Researcher: The target is SdhE, a gammaproteobacterial FAD assembly factor: MSELSKLRWRCRRGAKELDVMFERYLEKGYAQSSEADRQAFDKLLEIQDPKLLRYMLSQEAPDSQELLDIVSKIQSIPPN

The starting antibody Fv is: VH: EVQLVESGGGLVQPGGSLRLSCAASGFSLGSHQMHWVRQAPGKGLEWVASIFTNIDFKSYADSVKGRFTISADTSKNTAYLQMNSLRAEDTAVYYCARNINFRFSYWGQGTLVTVSS VL: DIQMTQSPSSLSASVGDRVTITCRASQSINNFLAWYQQKPGKAPKLLIYSASNLQSGVPSRFSGSRSGTDFTLTISSLQPEDFATYYCQQRLNVPATFGQGTKVEIK

Modelled complex:
Amino acid sequence: MSELSKLRWRCRRGAKELDVMFERYLEKGYAQSSEADRQAFDKLLEIQDPKLLRYMLSQEAPDSQELLDIVSKIQSIPPN
Amino acid sequence: EVQLVESGGGLVQPGGSLRLSCAASGFSLGSHQMHWVRQAPGKGLEWVASIFTNIDFKSYADSVKGRFTISADTSKNTAYLQMNSLRAEDTAVYYCARNINFRFSYWGQGTLVTVSS
Amino acid sequence: DIQMTQSPSSLSASVGDRVTITCRASQSINNFLAWYQQKPGKAPKLLIYSASNLQSGVPSRFSGSRSGTDFTLTISSLQPEDFATYYCQQRLNVPATFGQGTKVEIK
């Protein structure tokens, strides 16, 4: 299984909003992301879905600058 | 240059309806979160509603839930606030604001809504 | 909801004065606080974000600080264009509540 396939599997959360936003990031933004952003994304994916959803929908601010930066980057990716 | 221009304010009777518009230029609504904030005459600022147009996610203050609907038309680069069942307490200047990194960096100049018999 | 309490409600000051405005959150909001300036008939203007970061284009006489749940906006030497109403806003959670405002007037 490729590294990208493993990453896609980690991104499938079962919540529609999360799945859509993460798939857009993988498709349009991940390849161009810095190593710092990729490491922050790895940490973001370890957050449990209820809190992760609040972050990704801007219902709660992330609790570190590193997480705030990667959340903001993913949120900025336009729909197809 | 980023600009936000509100329109659609006016005088309306209690129980009436109005639709406010927020026309954006200098950026695409499709990649940003838009908010409505209001200010009653002589009073402070109150957050009203937001839309994350990217995924069509909407949030409302308790004071307006069930009466107001926020929406966006990305082809017109315009956000809307549909206000129904208006009350005297809804009298305010309504601003739209663009959220960037959890802060309101850009604001329109506002449109006045007056709810009076 | 997180309540934001500003003090004072108003103050009178002269050009050149050091002005301090405070805002207290009803619970911890970390550094997620913004300060806005509003002049009569105008929209609010962002001054400070994340408690202490100066927004681009804002004069360096404005500064922000945090001590626990207490936040301070300081104007080091008041200028004629600084007579306005100032609002804090928490940005931790929705709804993004504002303080009630502090009016700064000419003495």
């Amino acid at each position: 299984m490729s590294e990208l396939s493993k990453l896609r599997w980690r991104c499938r959360r079962g919540a529609k909003e999360l799945d859509v936003m993460f798939e857009r990031y993988l498709e349009k933004g991940y390849a161009q992301s810095s190593e710092a952003d990729r490491q922050a994304f790895d940490k973001l994916l370890e957050i449990q879905d209820p809190k992760l959803l609040r972050y990704m929908l801007s219902q709660e601010a992330p609790d570190s600058q590193e997480l705030l930066d990667i959340v903001s980057k993913i949120q900025s990716i336009p729909p197809n | 240059e980023v600009q936000l221009v509100e329109s659609g304010g006016g005088l309306v009777q209690p129980g009436g309806s109005l639709r406010l518009s927020c026309a954006a230029s200098g950026f695409s609504l499709g990649s940003h979160q838009m908010h409505w904030v209001r200010q009653a005459p002589g009073k402070g600022l109150e957050w009203v509603a937001s839309i994350f147009t990217n995924i069509d996610f909407k949030s409302y203050a308790d004071s307006v839930k069930g009466r107001f609907t926020i929406s966006a038309d990305t082809s017109k680069n315009t956000a809307y606030l549909q206000m129904n069942s208006l009350r005297a307490e809804d009298t305010a200047v309504y601003y739209c604001a663009r959220n960037i990194n959890f802060r309101f960096s850009y604001w329109g100049q506002g449109t006045l809504v007056t709810v009076s018999s | 909801d997180i309540q934001m309490t500003q003090s004072p409600s108003s103050l009178s000051a002269s050009v050149g004065d050091r002005v301090t405005i405070t805002c207290r959150a009803s619970q911890s909001i970390n550094n997620f606080l913004a300060w806005y300036q509003q002049k009569p008939g105008k929209a609010p203007k962002l001054l400070i974000y994340s408690a202490s970061n100066l927004q681009s284009g804002v004069p360096s006489r404005f500064s922000g600080s945090r001590s626990g749940t207490d936040f301070t906006l300081t104007i080091s030497s008041l200028q004629p264009e600084d007579f306005a109403t100032y609002y804090c806003q928490q940005r931790l959670n929705v709804p993004a509540t504002f303080g009630q405002g502090t009016k700064v007037e000419i003495k």

How does it sit?

Modeller: All structures and binding changes here are computed, not measured, and numbering is sequential along each chain. Heavy-chain CDR-H2 lies against target Glu17, Met21, Arg24, Leu57 and Gln75. CDR-H3 and the light chain meet the target's Ser58–Ser64 loop and the following helix.

Researcher: Should heavy-chain N99L and F102R with light-chain L92K go into affinity maturation?

Modeller: Yes; they are predicted to boost binding, and become the running best. Lys92 keeps its backbone bond to target Ala61 and adds salt bridges to Glu60 and Asp63, plausibly outweighing Arg102's reduced packing. Leu99 makes no steady contact, and no edit is isolated.

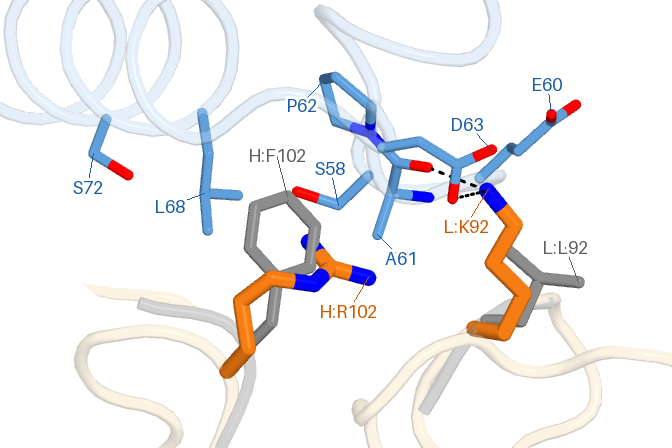
Heavy-chain F102R and light-chain L92K near target Glu60, Asp63 and Leu68, with old side chains gray, new ones orange and target residues blue. Dashes in these pictures mark polar contacts in a single prediction; the text counts only contacts that most of the models share.

Researcher: Are heavy-chain N54R and R102K with light-chain N30Y favourable?

Modeller: Strongly unfavourable, by prediction. Arg54 replaces hydrogen bonds to target Arg24 with likely charge repulsion, and Tyr30 loses the bonds to target Asp63. Lys102 still meets target Leu68.

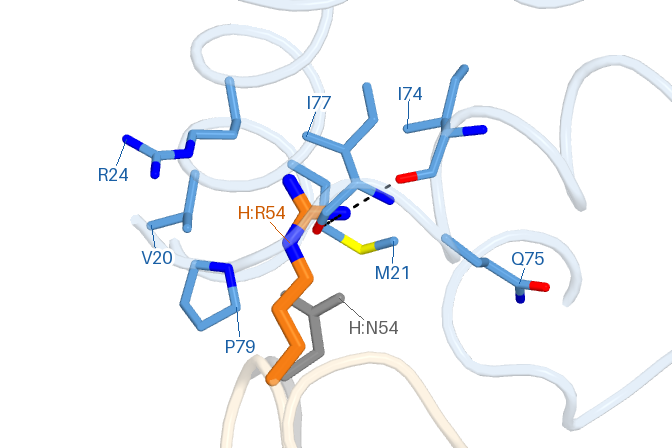
Heavy-chain N54R beside target Arg24 and Ile77.

Researcher: What is expected from heavy-chain G30Y with light-chain F32V?

Modeller: Probably diminished binding. Tyr30 gains contact with target Pro79, but the smaller Val32 no longer reaches target Pro62 or Leu68, which may cost more.

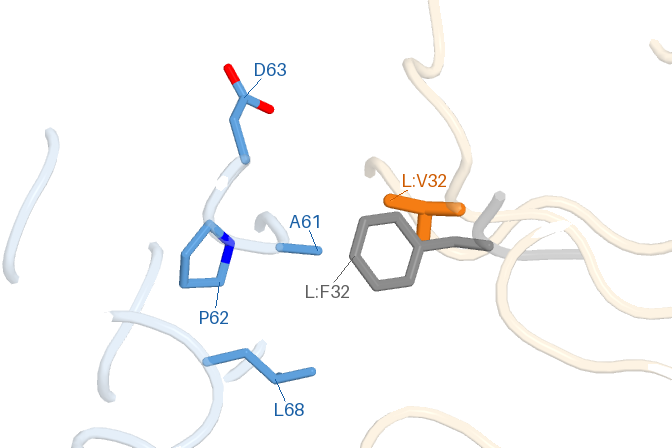
Light-chain F32V near target Ala61, Pro62 and Leu68.

Researcher: Does heavy-chain F57L improve on the running best?

Modeller: No, predicted binding declines sharply. The phenylalanine spans target Leu57 and Gln59, while leucine reaches only the former. A broad ring seems to matter here.

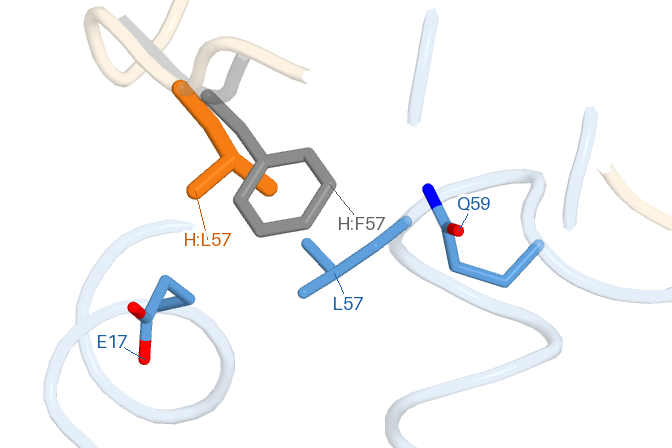
Heavy-chain F57L near target Leu57 and Gln59.

Researcher: Are heavy-chain I55T and F57Y with light-chain V94T an improvement or a liability?

Modeller: A large predicted liability. Tyr57 and Thr94 preserve their contacts, but Thr55 keeps only target Met21, losing Glu17 and Leu57. That smaller, more polar side chain is the likeliest cause.

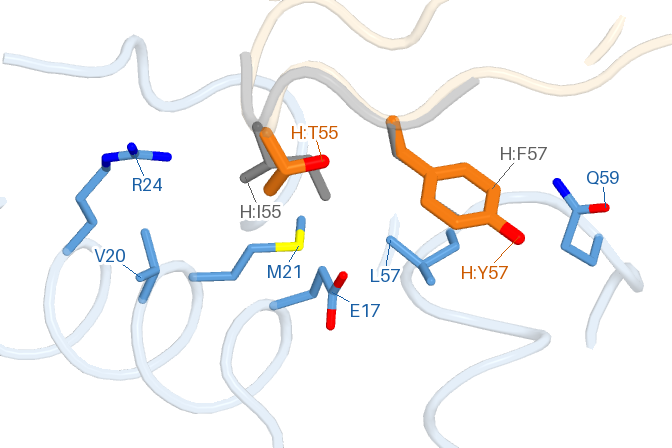
Heavy-chain I55T and F57Y near target Glu17, Met21 and Leu57.

Researcher: Could heavy-chain N101K cost some grip?

Modeller: No, the modelled grip stays as before. Lysine rests against target Ser72, which asparagine only grazes, but finds no charged partner. The running best stands.

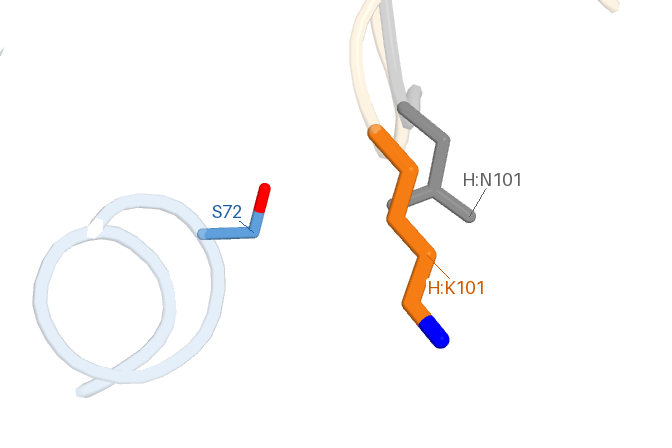
Heavy-chain N101K beside target Ser72.

Researcher: Should heavy-chain F52Y with light-chain F32Y go forward?

Modeller: No; the pair is predicted to undermine binding. Tyr52 hydrogen-bonds to the target backbone at Gln75, and Tyr32 at Pro62. However, packing against Pro62 goes, as does a bond from light-chain Asn30 to target Asp63. Added hydrogen bonds need not yield a net gain.

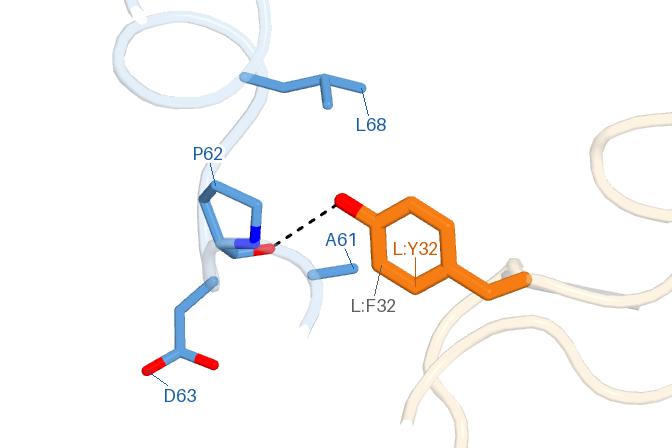
Light-chain F32Y near target Pro62 and Asp63.

Researcher: Is heavy-chain S31I favourable or unfavourable?

Modeller: Neither; it looks neutral in the prediction and is set aside. Serine skims target Ser76, whereas isoleucine leans on Pro78, apparently adding little.

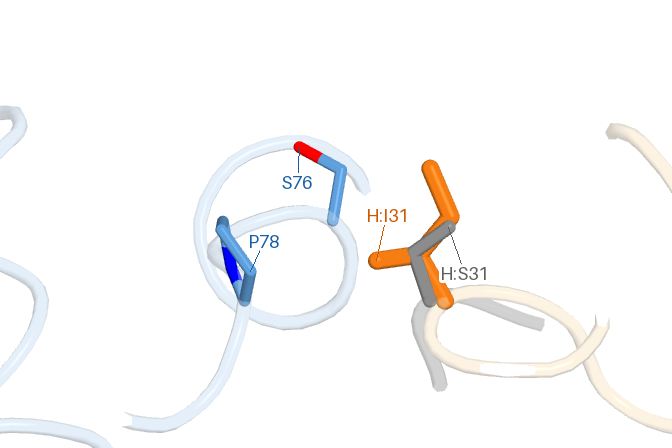
Heavy-chain S31I near target Ser76 and Pro78.

Researcher: What is expected from heavy-chain S31I together with light-chain R91G?

Modeller: Probably improved binding; this mutant becomes the running best. Since S31I alone looks neutral, R91G appears to make the difference, although neither arginine nor glycine does more than brush target Ala61. Removing bulk may let CDR-H3 settle: heavy-chain Asn101 now hydrogen-bonds to target Ser72, and Arg102 leaves Leu68 for the backbone of Ser58.

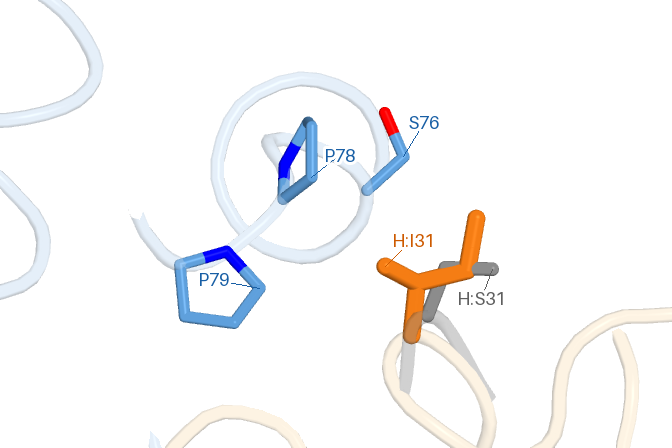
Heavy-chain S31I near target Ser76, Pro78 and Pro79.

Researcher: Do heavy-chain N54T and N101K with light-chain N93L beat the running best?

Modeller: No, predicted binding is on a par, so they are not kept. Lys101 forms a salt bridge with target Asp69, and Leu93 meets Glu60. Thr54 gains target Pro79 but sheds hydrogen bonds to the Arg24 side chain and Ile77 backbone. Gains and losses may cancel.

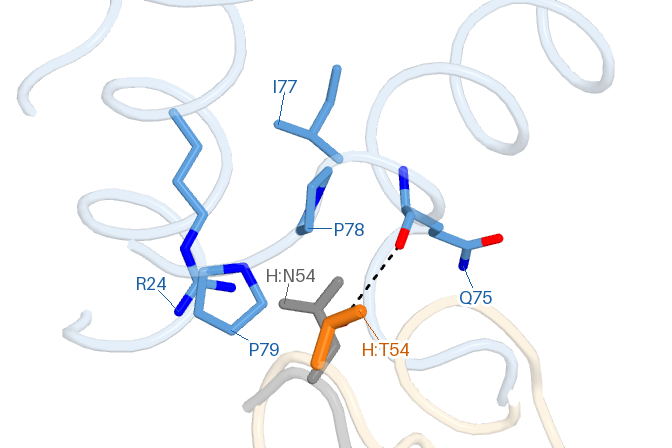
Heavy-chain N54T near target Arg24, Gln75 and Pro79.

Researcher: Does heavy-chain F57M help, or is it a liability?

Modeller: It's a severe liability in the model. Flexible methionine loses target Leu57 and hardly reaches Gln59, while heavy-chain Ile55 slips off target Glu17 and Leu57. The ring may also support its neighbour.

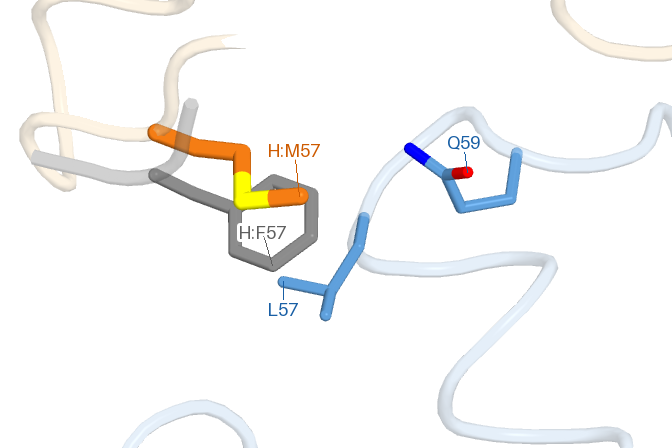
Heavy-chain F57M near target Leu57 and Gln59.

Researcher: Could heavy-chain F52L and N101K with light-chain F32Y loosen the grip?

Modeller: No, the predicted grip tightens, giving a new running best. Leu52 moves from target Met21 and Gln75 to Leu57 and Ser58. Lys101 pairs with target Asp69 and lies along Leu68 and Ser72. Tyr32 bonds to the backbone of target Pro62, this time preserving its packing. The latter two edits also appear in mutants that show no gain, so context seems important.

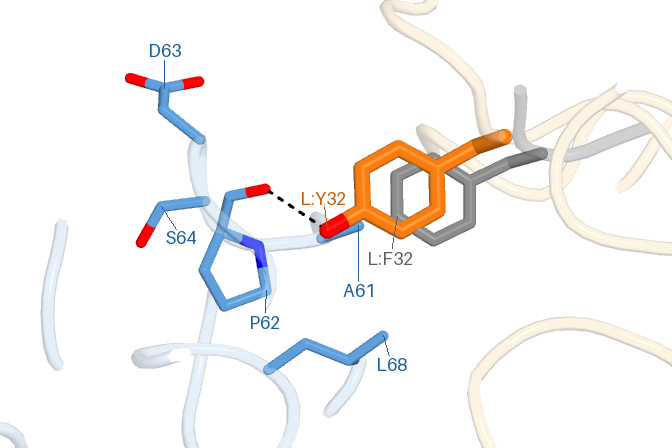
Light-chain F32Y near target Ala61, Pro62 and Leu68.

Researcher: Should light-chain G91I and K92S go into the maturation round?

Modeller: No; they seem to weaken predicted binding. Ser92 retains a backbone bond to target Ala61 but cannot form the salt bridges to Glu60 and Asp63, a likely cause. Ile91 restores bulk without adding real contact.

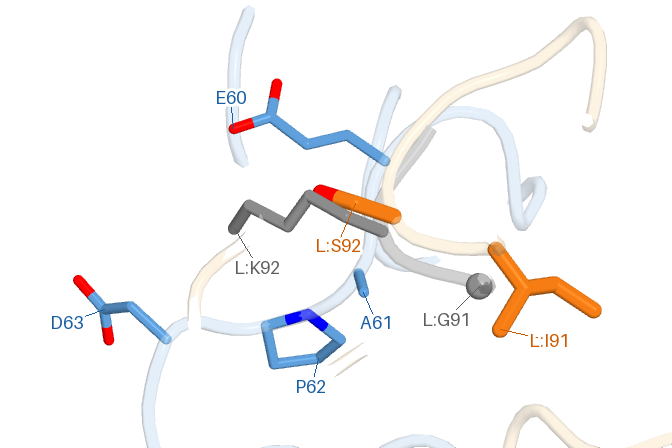
Light-chain K92S and G91I near target Glu60, Ala61 and Asp63.

Researcher: Is heavy-chain N54T on its own favourable?

Modeller: Favourable, as modelled, and it becomes the running best. Threonine keeps backbone bonds with target Arg24 and Gln75, and trades the one to Ile77 for packing along Ser76, Ile77 and Pro78. In this background asparagine already lacks its side-chain bond to Arg24, so there may be less to lose than before.

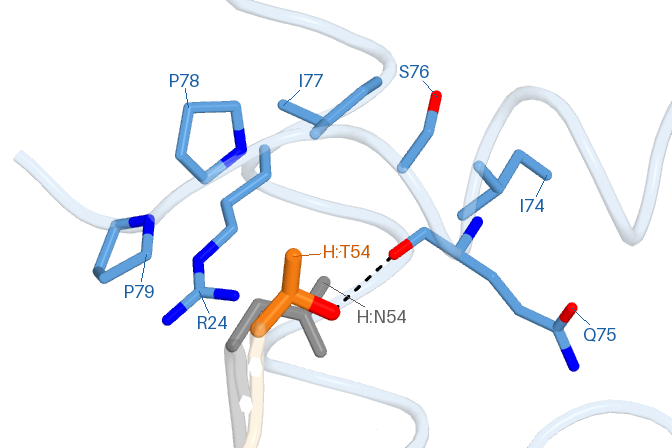
Heavy-chain N54T near target Arg24 and Gln75–Pro78.

Researcher: What is expected from heavy-chain F57W with light-chain Y32V and N93R?

Modeller: Probably unchanged binding, so the running best stays. Trp57 holds target Leu57 and exchanges Gln59 for Glu17. Val32 gives up target Leu68 and the Pro62 bond. Arg93 may compensate through a salt bridge to target Glu60, though it also approaches the target's like-charged Arg54.

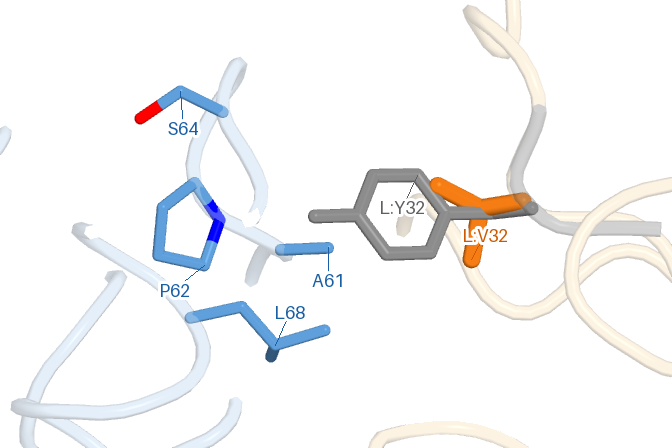
Light-chain Y32V near target Ala61, Pro62 and Leu68.

Researcher: Does light-chain Y32R improve on the running best?

Modeller: No, computed binding is on a par, and tyrosine stays. Arginine loses target Leu68 but bonds to the backbone of both Pro62 and Asp63, seemingly an even exchange.

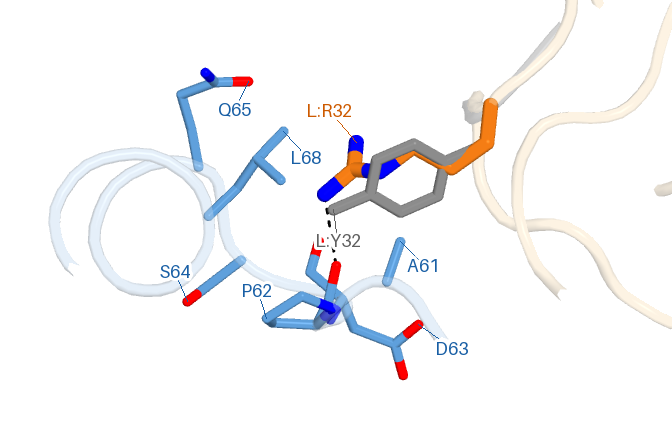
Light-chain Y32R near target Pro62, Asp63 and Leu68.

Researcher: Are heavy-chain L52I and T54V with light-chain K92D an improvement or a liability?

Modeller: A major predicted liability. The mutant cannot be placed reliably on the target, so its contacts are unknown. Aspartate would presumably repel target Glu60 and Asp63, and valine lacks threonine's hydroxyl, but the cause remains uncertain.

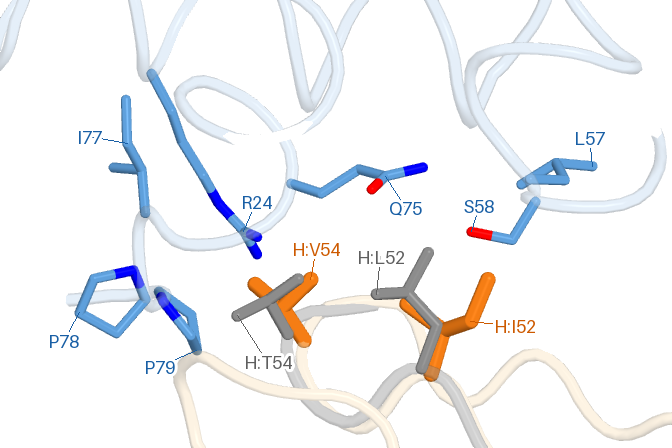
Heavy-chain T54V and L52I, laid onto the earlier design's pose, near target Arg24 and Gln75.

Researcher: Which design is best overall?

Modeller: The running best established by heavy-chain N54T: VH: EVQLVESGGGLVQPGGSLRLSCAASGFSLGIHQMHWVRQAPGKGLEWVASILTTIDFKSYADSVKGRFTISADTSKNTAYLQMNSLRAEDTAVYYCARLIKRRFSYWGQGTLVTVSS VL: DIQMTQSPSSLSASVGDRVTITCRASQSINNYLAWYQQKPGKAPKLLIYSASNLQSGVPSRFSGSRSGTDFTLTISSLQPEDFATYYCQQGKNVPATFGQGTKVEIK

It carries heavy-chain S31I, F52L, N54T, N99L, N101K and F102R, and light-chain F32Y, R91G and L92K. Its interface is confidently modelled, and it is predicted to bind far better than the start.

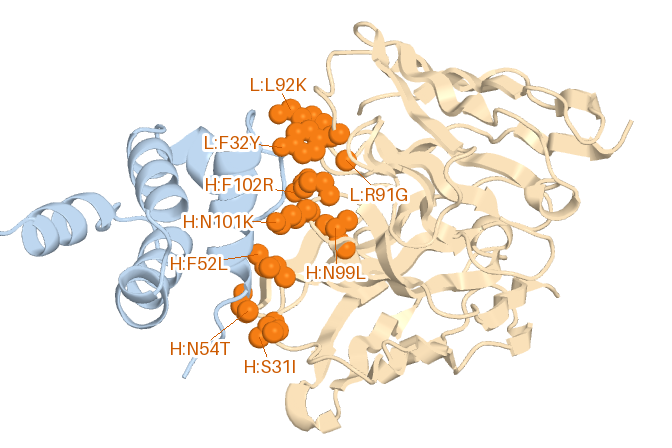
The whole final complex, with the target pale blue, the binder pale orange and side chains that differ from the start as orange spheres.

Researcher: What does this target want from a binder?

Modeller: The predictions favour positive charge facing its acidic residues: light-chain Lys92 for target Glu60 and Asp63, and heavy-chain Lys101 for Asp69, though the latter shows a gain only in combination. They favour an aromatic ring at heavy-chain 57 over target Leu57, hydrophobic Ile55 against target Met21, and compact, polar Thr54 beside target Gln75–Pro78. In the light chain, glycine suits position 91, and tyrosine or arginine at 32 can bond to the target loop's backbone.

They argue against leucine or methionine at heavy-chain 57. Less certainly, because these edits come in groups, they disfavour shrinking heavy-chain Ile55, placing positive charge beside target Arg24, and removing or reversing the charge at light-chain 92.